Interviewer: The target is a cytotoxin from Chloroflexota, possibly a single domain of it.

Target sequence: MPIELTKRFIKQYARLPKAIQQKVDKALALLDTDFRHPGLRSHPIESAPGVIEAYVDRKYRMTFERHGDSLIMRNVDNHDDCLRQP

Starting nanobody, numbered sequentially along the chain like the target: QVQLQESGGGLVQAGGSLRLSCTTSGFTSSIKVVSWFRQAPGEEREFVGAIFMGGGPTDYADSVKGRFTISRDNAKNTFYLQMNSLKTEDTAVYYCAAAKSYRYLNLEGYDYWGQGTQVTVSS

Predicted starting complex, target first:
Amino acid sequence: MPIELTKRFIKQYARLPKAIQQKVDKALALLDTDFRHPGLRSHPIESAPGVIEAYVDRKYRMTFERHGDSLIMRNVDNHDDCLRQP
Amino acid sequence: QVQLQESGGGLVQAGGSLRLSCTTSGFTSSIKVVSWFRQAPGEEREFVGAIFMGGGPTDYADSVKGRFTISRDNAKNTFYLQMNSLKTEDTAVYYCAAAKSYRYLNLEGYDYWGQGTQVTVSS
């Protein structure tokens, strides 16, 4: 599925440690191929209807929306901050 | 076969403007990002700016933000780097590059590179 990056996502990505950036790259590749891939552990966020959270690693998460055949990437951050601002 | 070729480099006085072109061929839907990098003598290649094939905003290195603009002309298969308010520290070989991933800030994320075009900014 085509992935579109928001300005917010790009800015958050740029602030991440390089090791985390590499993990985000792998997660984005999985989303692009199969957004239902079990490794992503994708799930809806109750407090933000239409927003889906995906796993990056133990500490980090990313969020996106589905628009037709495209995925719109919203945020990437540590788990607590990602839930605070999905 | 994916190919990129830069053109438009040259000598320009400080404060001047220059537009670089990156003519592409063989692009497939696997290409996610096109970017400009630059390399001054004795330095490593550094990120200048990126444009994303799926859309979204362009991104720029802090050193060029507000002065450089990336644009795309799909009819000509060409990406542009408009460079305004040029400084002597902008002197470098400029490269365009394409990536099949979203690792756009790191050289290692780019799969295809042009040959480079020299930009020299004189005082």

Designer: All structures here are modelled, so every effect on binding is a prediction, not a measurement.

Interviewer: What does F52Y, in the binder's CDR2, do?

Designer: Predicted binding is reduced, so the starting sequence stays the working design. Phe52 rests against the target's Leu5 and Ile10, and a hydroxyl may be unwelcome on that hydrophobic patch. The mutant has no reliable pose, so this is inferred from the old contacts.

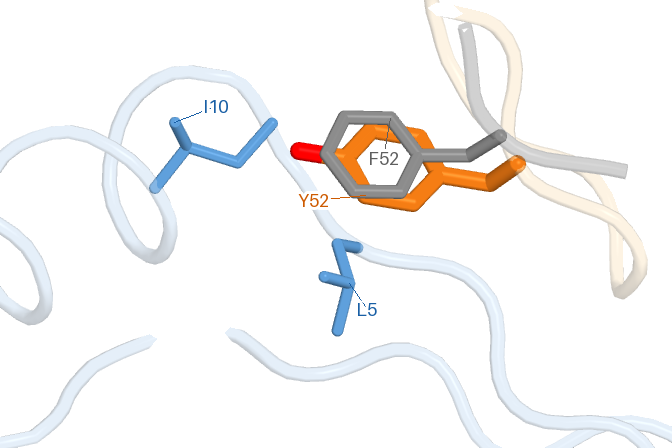
F52Y is shown with the old side chain in gray, the new one in orange and target residues Leu5 and Ile10 in blue. Here and below, any dashes link polar atoms that lie close in one sampled model; the description keeps to bonds found in a majority of the models.

Interviewer: And Y102T, in CDR3?

Designer: It comes out far behind in the prediction. Tyr102 lies against the target's Ile3, Leu5 and Leu28 and hydrogen-bonds to the Ile3 backbone. Where threonine would sit is uncertain, but it is probably too short to cover the same surface.

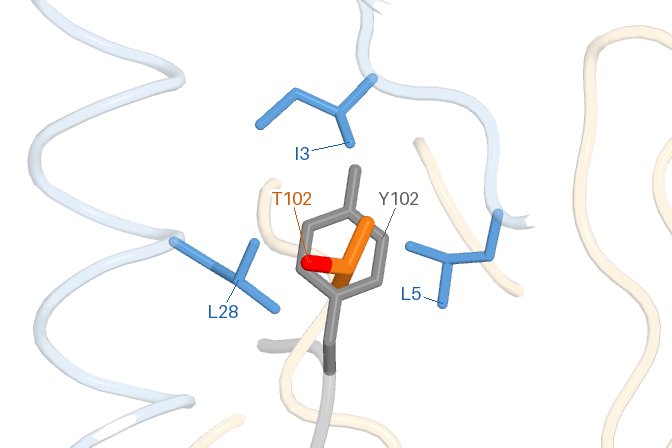
Y102T is shown with target residues Ile3, Leu5 and Leu28.

Interviewer: How does a longer side chain fare there, with Y102R?

Designer: That edit is predicted to be deleterious too, and Tyr102 stays. The mutant cannot be placed with confidence. Arginine has reach, but it would bring a charge to a largely hydrophobic patch that seems better served by an aromatic ring.

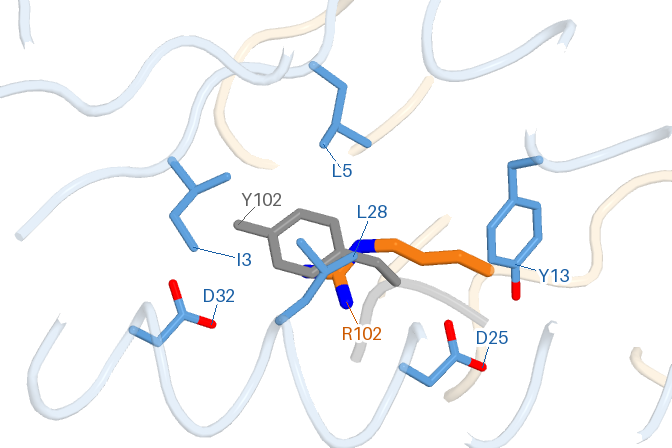
Y102R is shown among target residues Ile3, Leu5, Tyr13, Asp25, Leu28 and Asp32.

Interviewer: What about F52P/G54L, in CDR2?

Designer: The pair comes out behind in the prediction. Proline removes the ring that meets the target's Leu5 and Ile10, while leucine adds bulk where Gly54 only grazes the target's Ile3 and Glu4. Either could also reshape the loop. With simultaneous edits and no dependable pose, neither can be singled out.

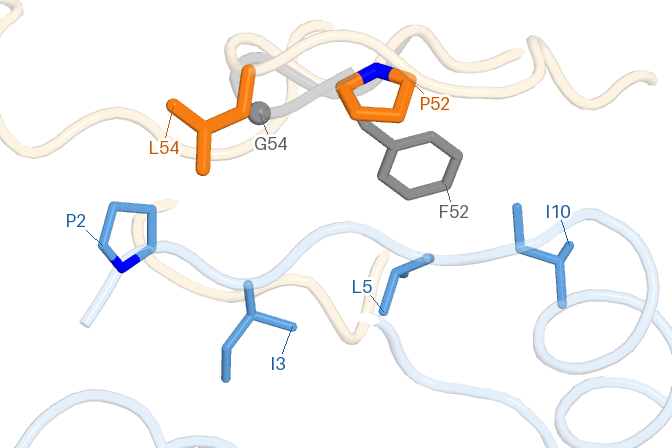
F52P/G54L is laid onto the earlier design's pose, beside target residues Pro2, Ile3, Leu5 and Ile10.

Interviewer: What happens with K32E, in CDR1?

Designer: Predicted binding is sharply reduced. The binder's Lys32 forms a salt bridge with the target's Asp32. The mutant's placement is unresolved, but reversing the charge would be expected to turn that attraction into repulsion.

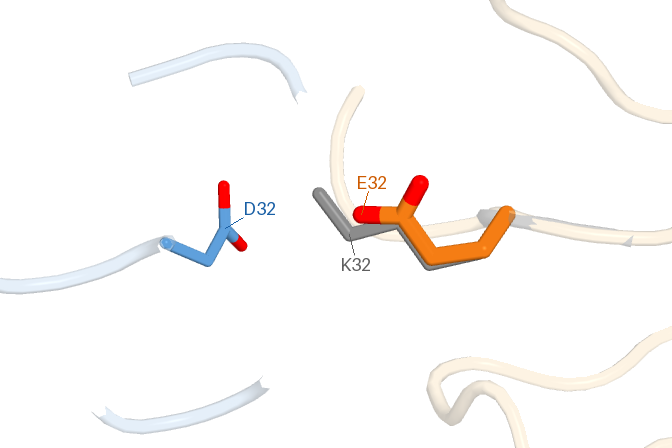
K32E is laid onto the earlier design's pose, beside the target's Asp32.

Interviewer: And an uncharged residue, with K32Y?

Designer: This mutant falls behind in the prediction. It gives no trustworthy pose from which to read new contacts. Tyrosine can donate a hydrogen bond, but that is presumably a poor substitute for a positive charge facing the target's Asp32.

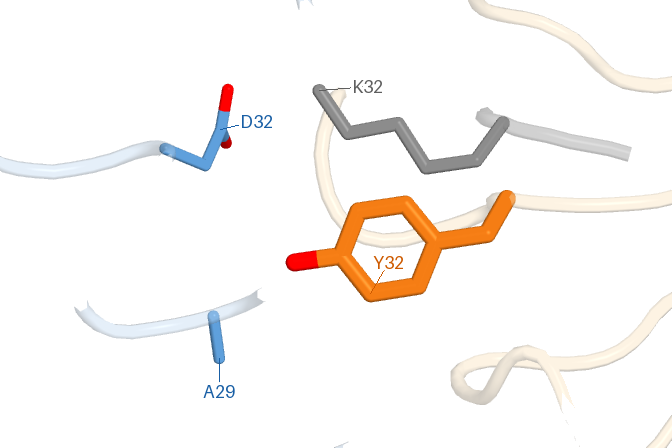
K32Y is shown with target residues Ala29 and Asp32.

Interviewer: How does K32I compare with the working design?

Designer: It is predicted to be deleterious, so Lys32 is kept. Isoleucine's side chain offers the target's Asp32 neither charge nor hydrogen bond, and the pose is again uncertain. Loss of the salt bridge would account for all three replacements, with repulsion making glutamate especially costly.

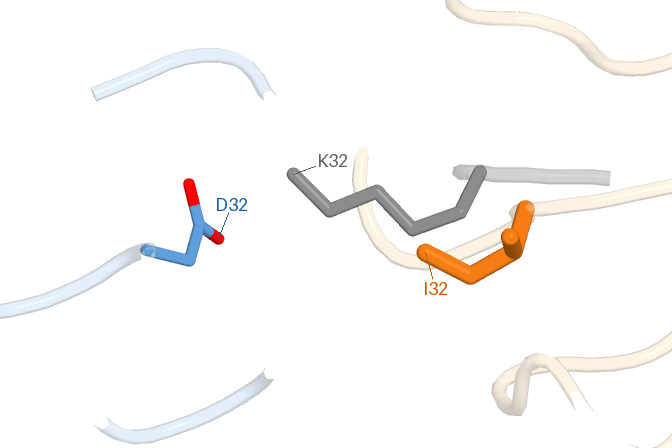
K32I is shown with the target's Asp32.

Interviewer: Back in CDR3, what does Y104Q do?

Designer: It reduces predicted binding. The binder's Tyr104 leans on Tyr13, in a target helix. Glutamine remains polar but gives up the broad ring, which may be what this spot needs, although no clear pose is available to confirm that.

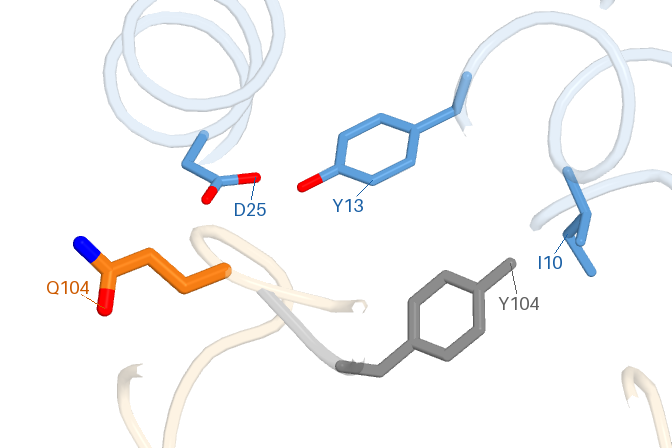
Y104Q is laid onto the earlier design's pose, with target residues Ile10, Tyr13 and Asp25.

Interviewer: What about S101G, in the same loop?

Designer: Predicted binding is improved, and this mutant becomes the working design. Neither serine nor glycine keeps up a contact with the target, but the backbone of the neighboring Tyr102 gains a hydrogen bond to the target's Tyr13. Glycine allows backbone angles that other residues resist, so it may help the loop settle against the target.

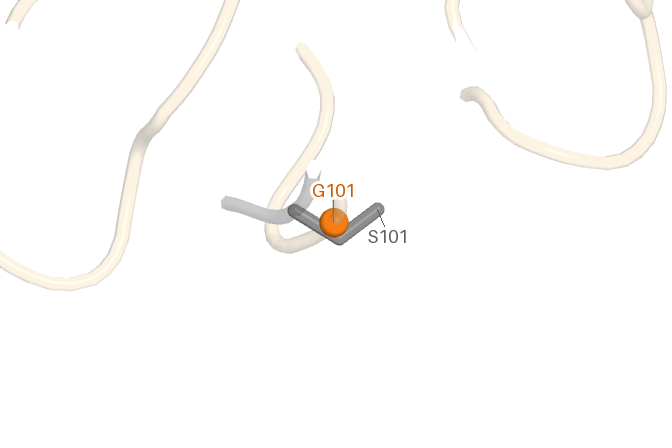
S101G is shown with no target residue close enough to be drawn.

Interviewer: How does Y104E/L105G fare?

Designer: It lands far behind the working design in the prediction. Before the edits, Tyr104 contacts the target's Tyr13 and Leu105 its Ala14; afterward, the binder has no well-defined placement. Trading both bulky side chains for a charge and a glycine probably strips away packing against that helix, though each edit's share is unknown.

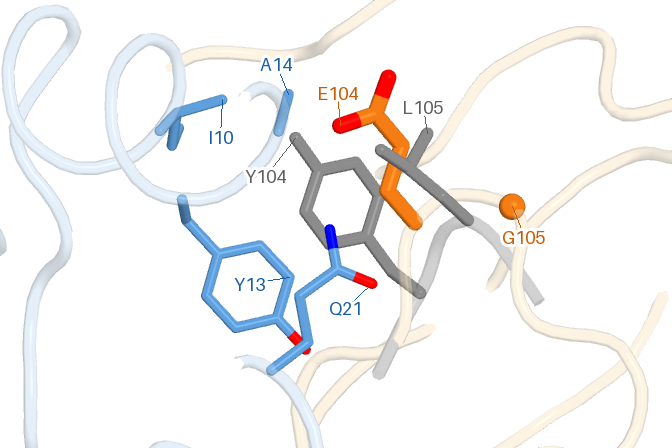
Y104E/L105G is laid onto the earlier design's pose, with target residues Ile10, Tyr13, Ala14 and Gln21.

Interviewer: And N106D/E108K, further along CDR3?

Designer: The pair comes out ahead in the prediction, and both edits are carried forward. Asn106 brushes the target's Lys18 and Gln21, whereas Asp106 brushes only Lys18. Glu108 has a salt bridge to that lysine, while Lys108 makes no lasting contact, and the binder's Pro57 also loses touch with the target's Lys7. Aspartate near Lys18 might offer some attraction, but the contacts do not explain the gain, and neither edit can be credited alone.

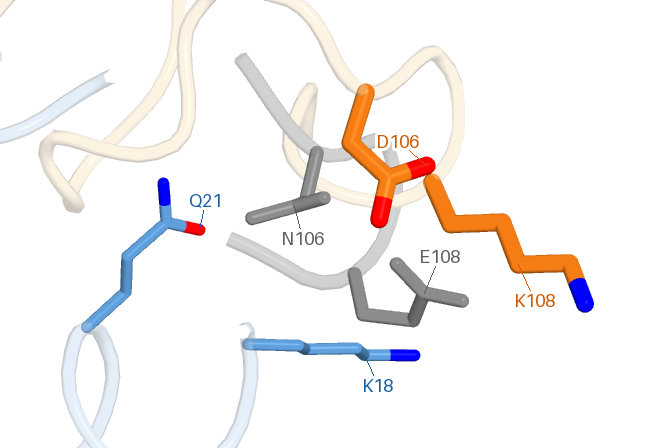
N106D/E108K is shown with target residues Lys18 and Gln21.

Interviewer: What does Y102M do on that background?

Designer: It is predicted to be strongly deleterious. In the working design, Tyr102 sits against the target's Leu5 and Leu28. Methionine suits leucines in principle, yet the mutant finds no convincing pose. Together with threonine and arginine, it suggests that the site wants tyrosine's rigid ring, perhaps its hydroxyl too, beyond mere length or hydrophobicity.

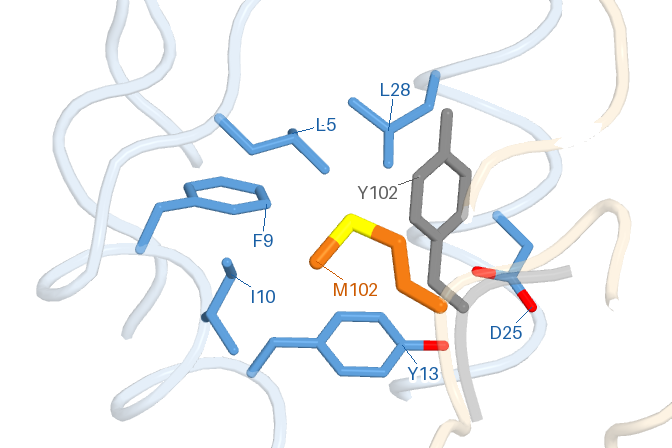
Y102M is shown among target residues Leu5, Phe9, Ile10, Tyr13, Asp25 and Leu28.

Interviewer: What about L105Y?

Designer: Predicted binding is greatly reduced, so Leu105 stays. Leucine fits against the small Ala14 on the target's helix. A longer, stiffer tyrosine may not fit there, but without a reliable pose, crowding is only a possibility.

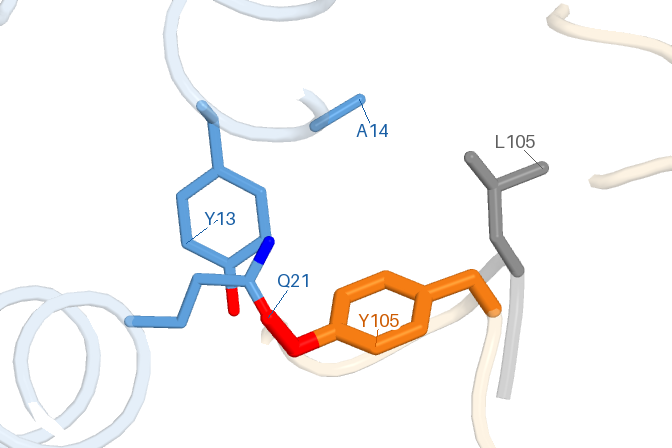
L105Y is shown with target residues Tyr13, Ala14 and Gln21.

Interviewer: And Y104L, next door?

Designer: The prediction puts it far behind. Tyr104 only skims the target's Ile10 and Ala14 in the working design, and the mutant's pose is unsettled, so the contacts do not explain so large a loss. Since glutamine also loses ground here, the ring may matter for the shape of the loop as well as for packing.

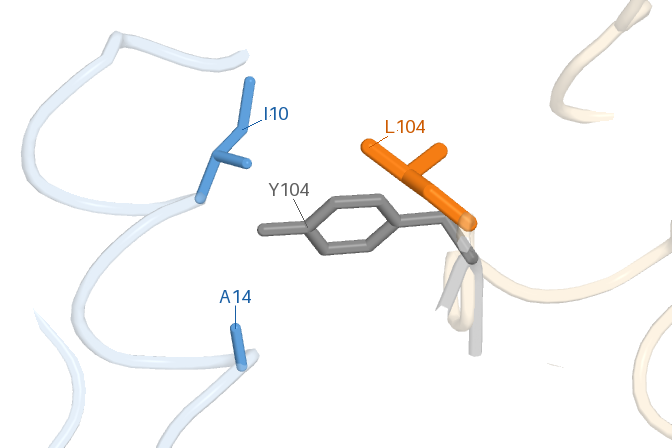
Y104L is shown with target residues Ile10 and Ala14.

Interviewer: How does G54N, in CDR2, turn out?

Designer: It is predicted to be beneficial and joins the working design. Gly54 makes only glancing contact with the target strand at Ile3, Glu4 and Leu5. Asn54 hydrogen-bonds to the Ile3 backbone, rests against Leu5 and forms a backbone-to-backbone hydrogen bond with it. A small amide plausibly suits the exposed backbone of a strand. Elsewhere, the binder's Asp59 gains packing and a salt bridge with the target's Lys11, while the bridge from the binder's Lys32 to the target's Asp32 is lost.

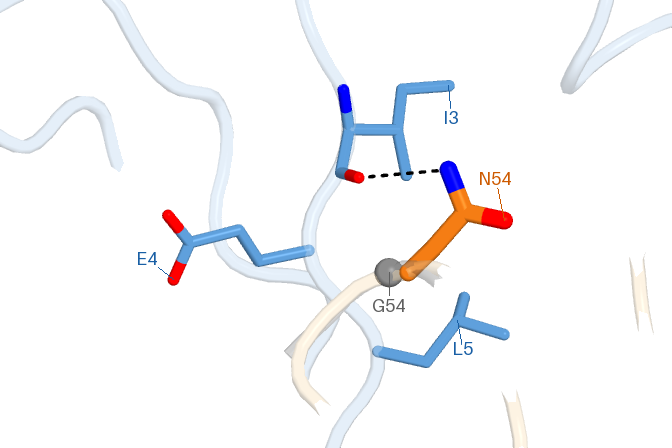
G54N is shown with target residues Ile3, Glu4 and Leu5.

Interviewer: What does R103G, in CDR3, do?

Designer: It improves predicted binding and is kept. Arg103 lies against the target's Tyr13, Lys18 and Gln21, with its positive charge close to that of Lys18. Gly103 has only light contact with the target's Tyr13 and Asp25, so relief of repulsion, or a freer backbone, may outweigh the lost packing.

The pose also shifts. The binder's Lys32 regains its salt bridge, and Asn54 now nestles against the target's Ile3 and Glu4, giving up its packing and backbone hydrogen bond with Leu5. The binder's Pro57 loses contact with the target's Thr6. The benefit may therefore come partly from this rearrangement.

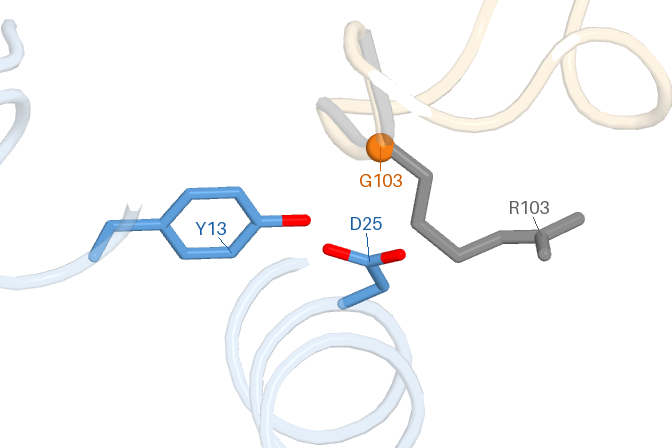
R103G is shown with the old binder laid onto the new pose, beside target residues Tyr13 and Asp25.

Interviewer: Which design is best overall?

Designer: The one carrying G54N/S101G/R103G/N106D/E108K. It comes out far ahead of the start in the prediction, and its interface is modelled with confidence.

Final sequence: QVQLQESGGGLVQAGGSLRLSCTTSGFTSSIKVVSWFRQAPGEEREFVGAIFMNGGPTDYADSVKGRFTISRDNAKNTFYLQMNSLKTEDTAVYYCAAAKGYGYLDLKGYDYWGQGTQVTVSS

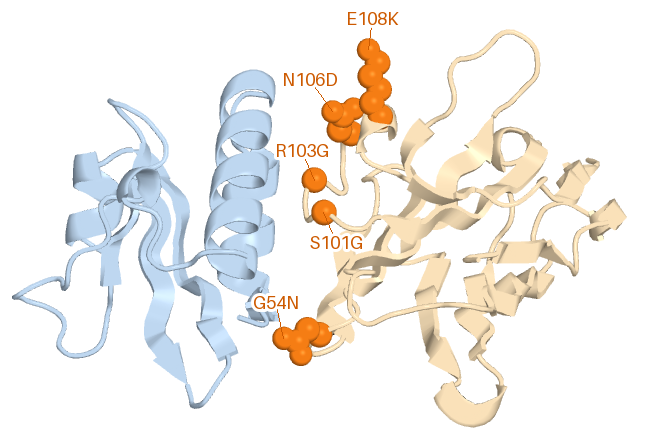
The whole final complex is shown with the target in pale blue, the binder in pale orange and the side chains that differ from the start as orange spheres.

Interviewer: So what does this target want from a binder?

Designer: The predictions favor an aromatic and hydrophobic core. In the final model, the binder's Phe52 covers the target's Leu5 and Ile10, and the binder's Pro57 and Asp59 also meet Ile10. Tyr102 lies against the target's Ile3, Leu28 and Asp32, hydrogen-bonding to the last. Tyr104 and Leu105 share the target's Tyr13, with Leu105 reaching its Ala14 too.

Around that core, they favor a positive residue at binder position 32 facing the target's Asp32, and asparagine at 54 for the backbone of the target's Ile3. In CDR3, they prefer glycine on both sides of Tyr102, along with Asp106 and Lys108, which are supported only as a pair.

They argue against replacing the tyrosines at binder positions 102 and 104, enlarging Phe52 or Leu105 to tyrosine, and removing or especially reversing the charge of Lys32. They also disfavor arginine at 103, close to the target's Lys18.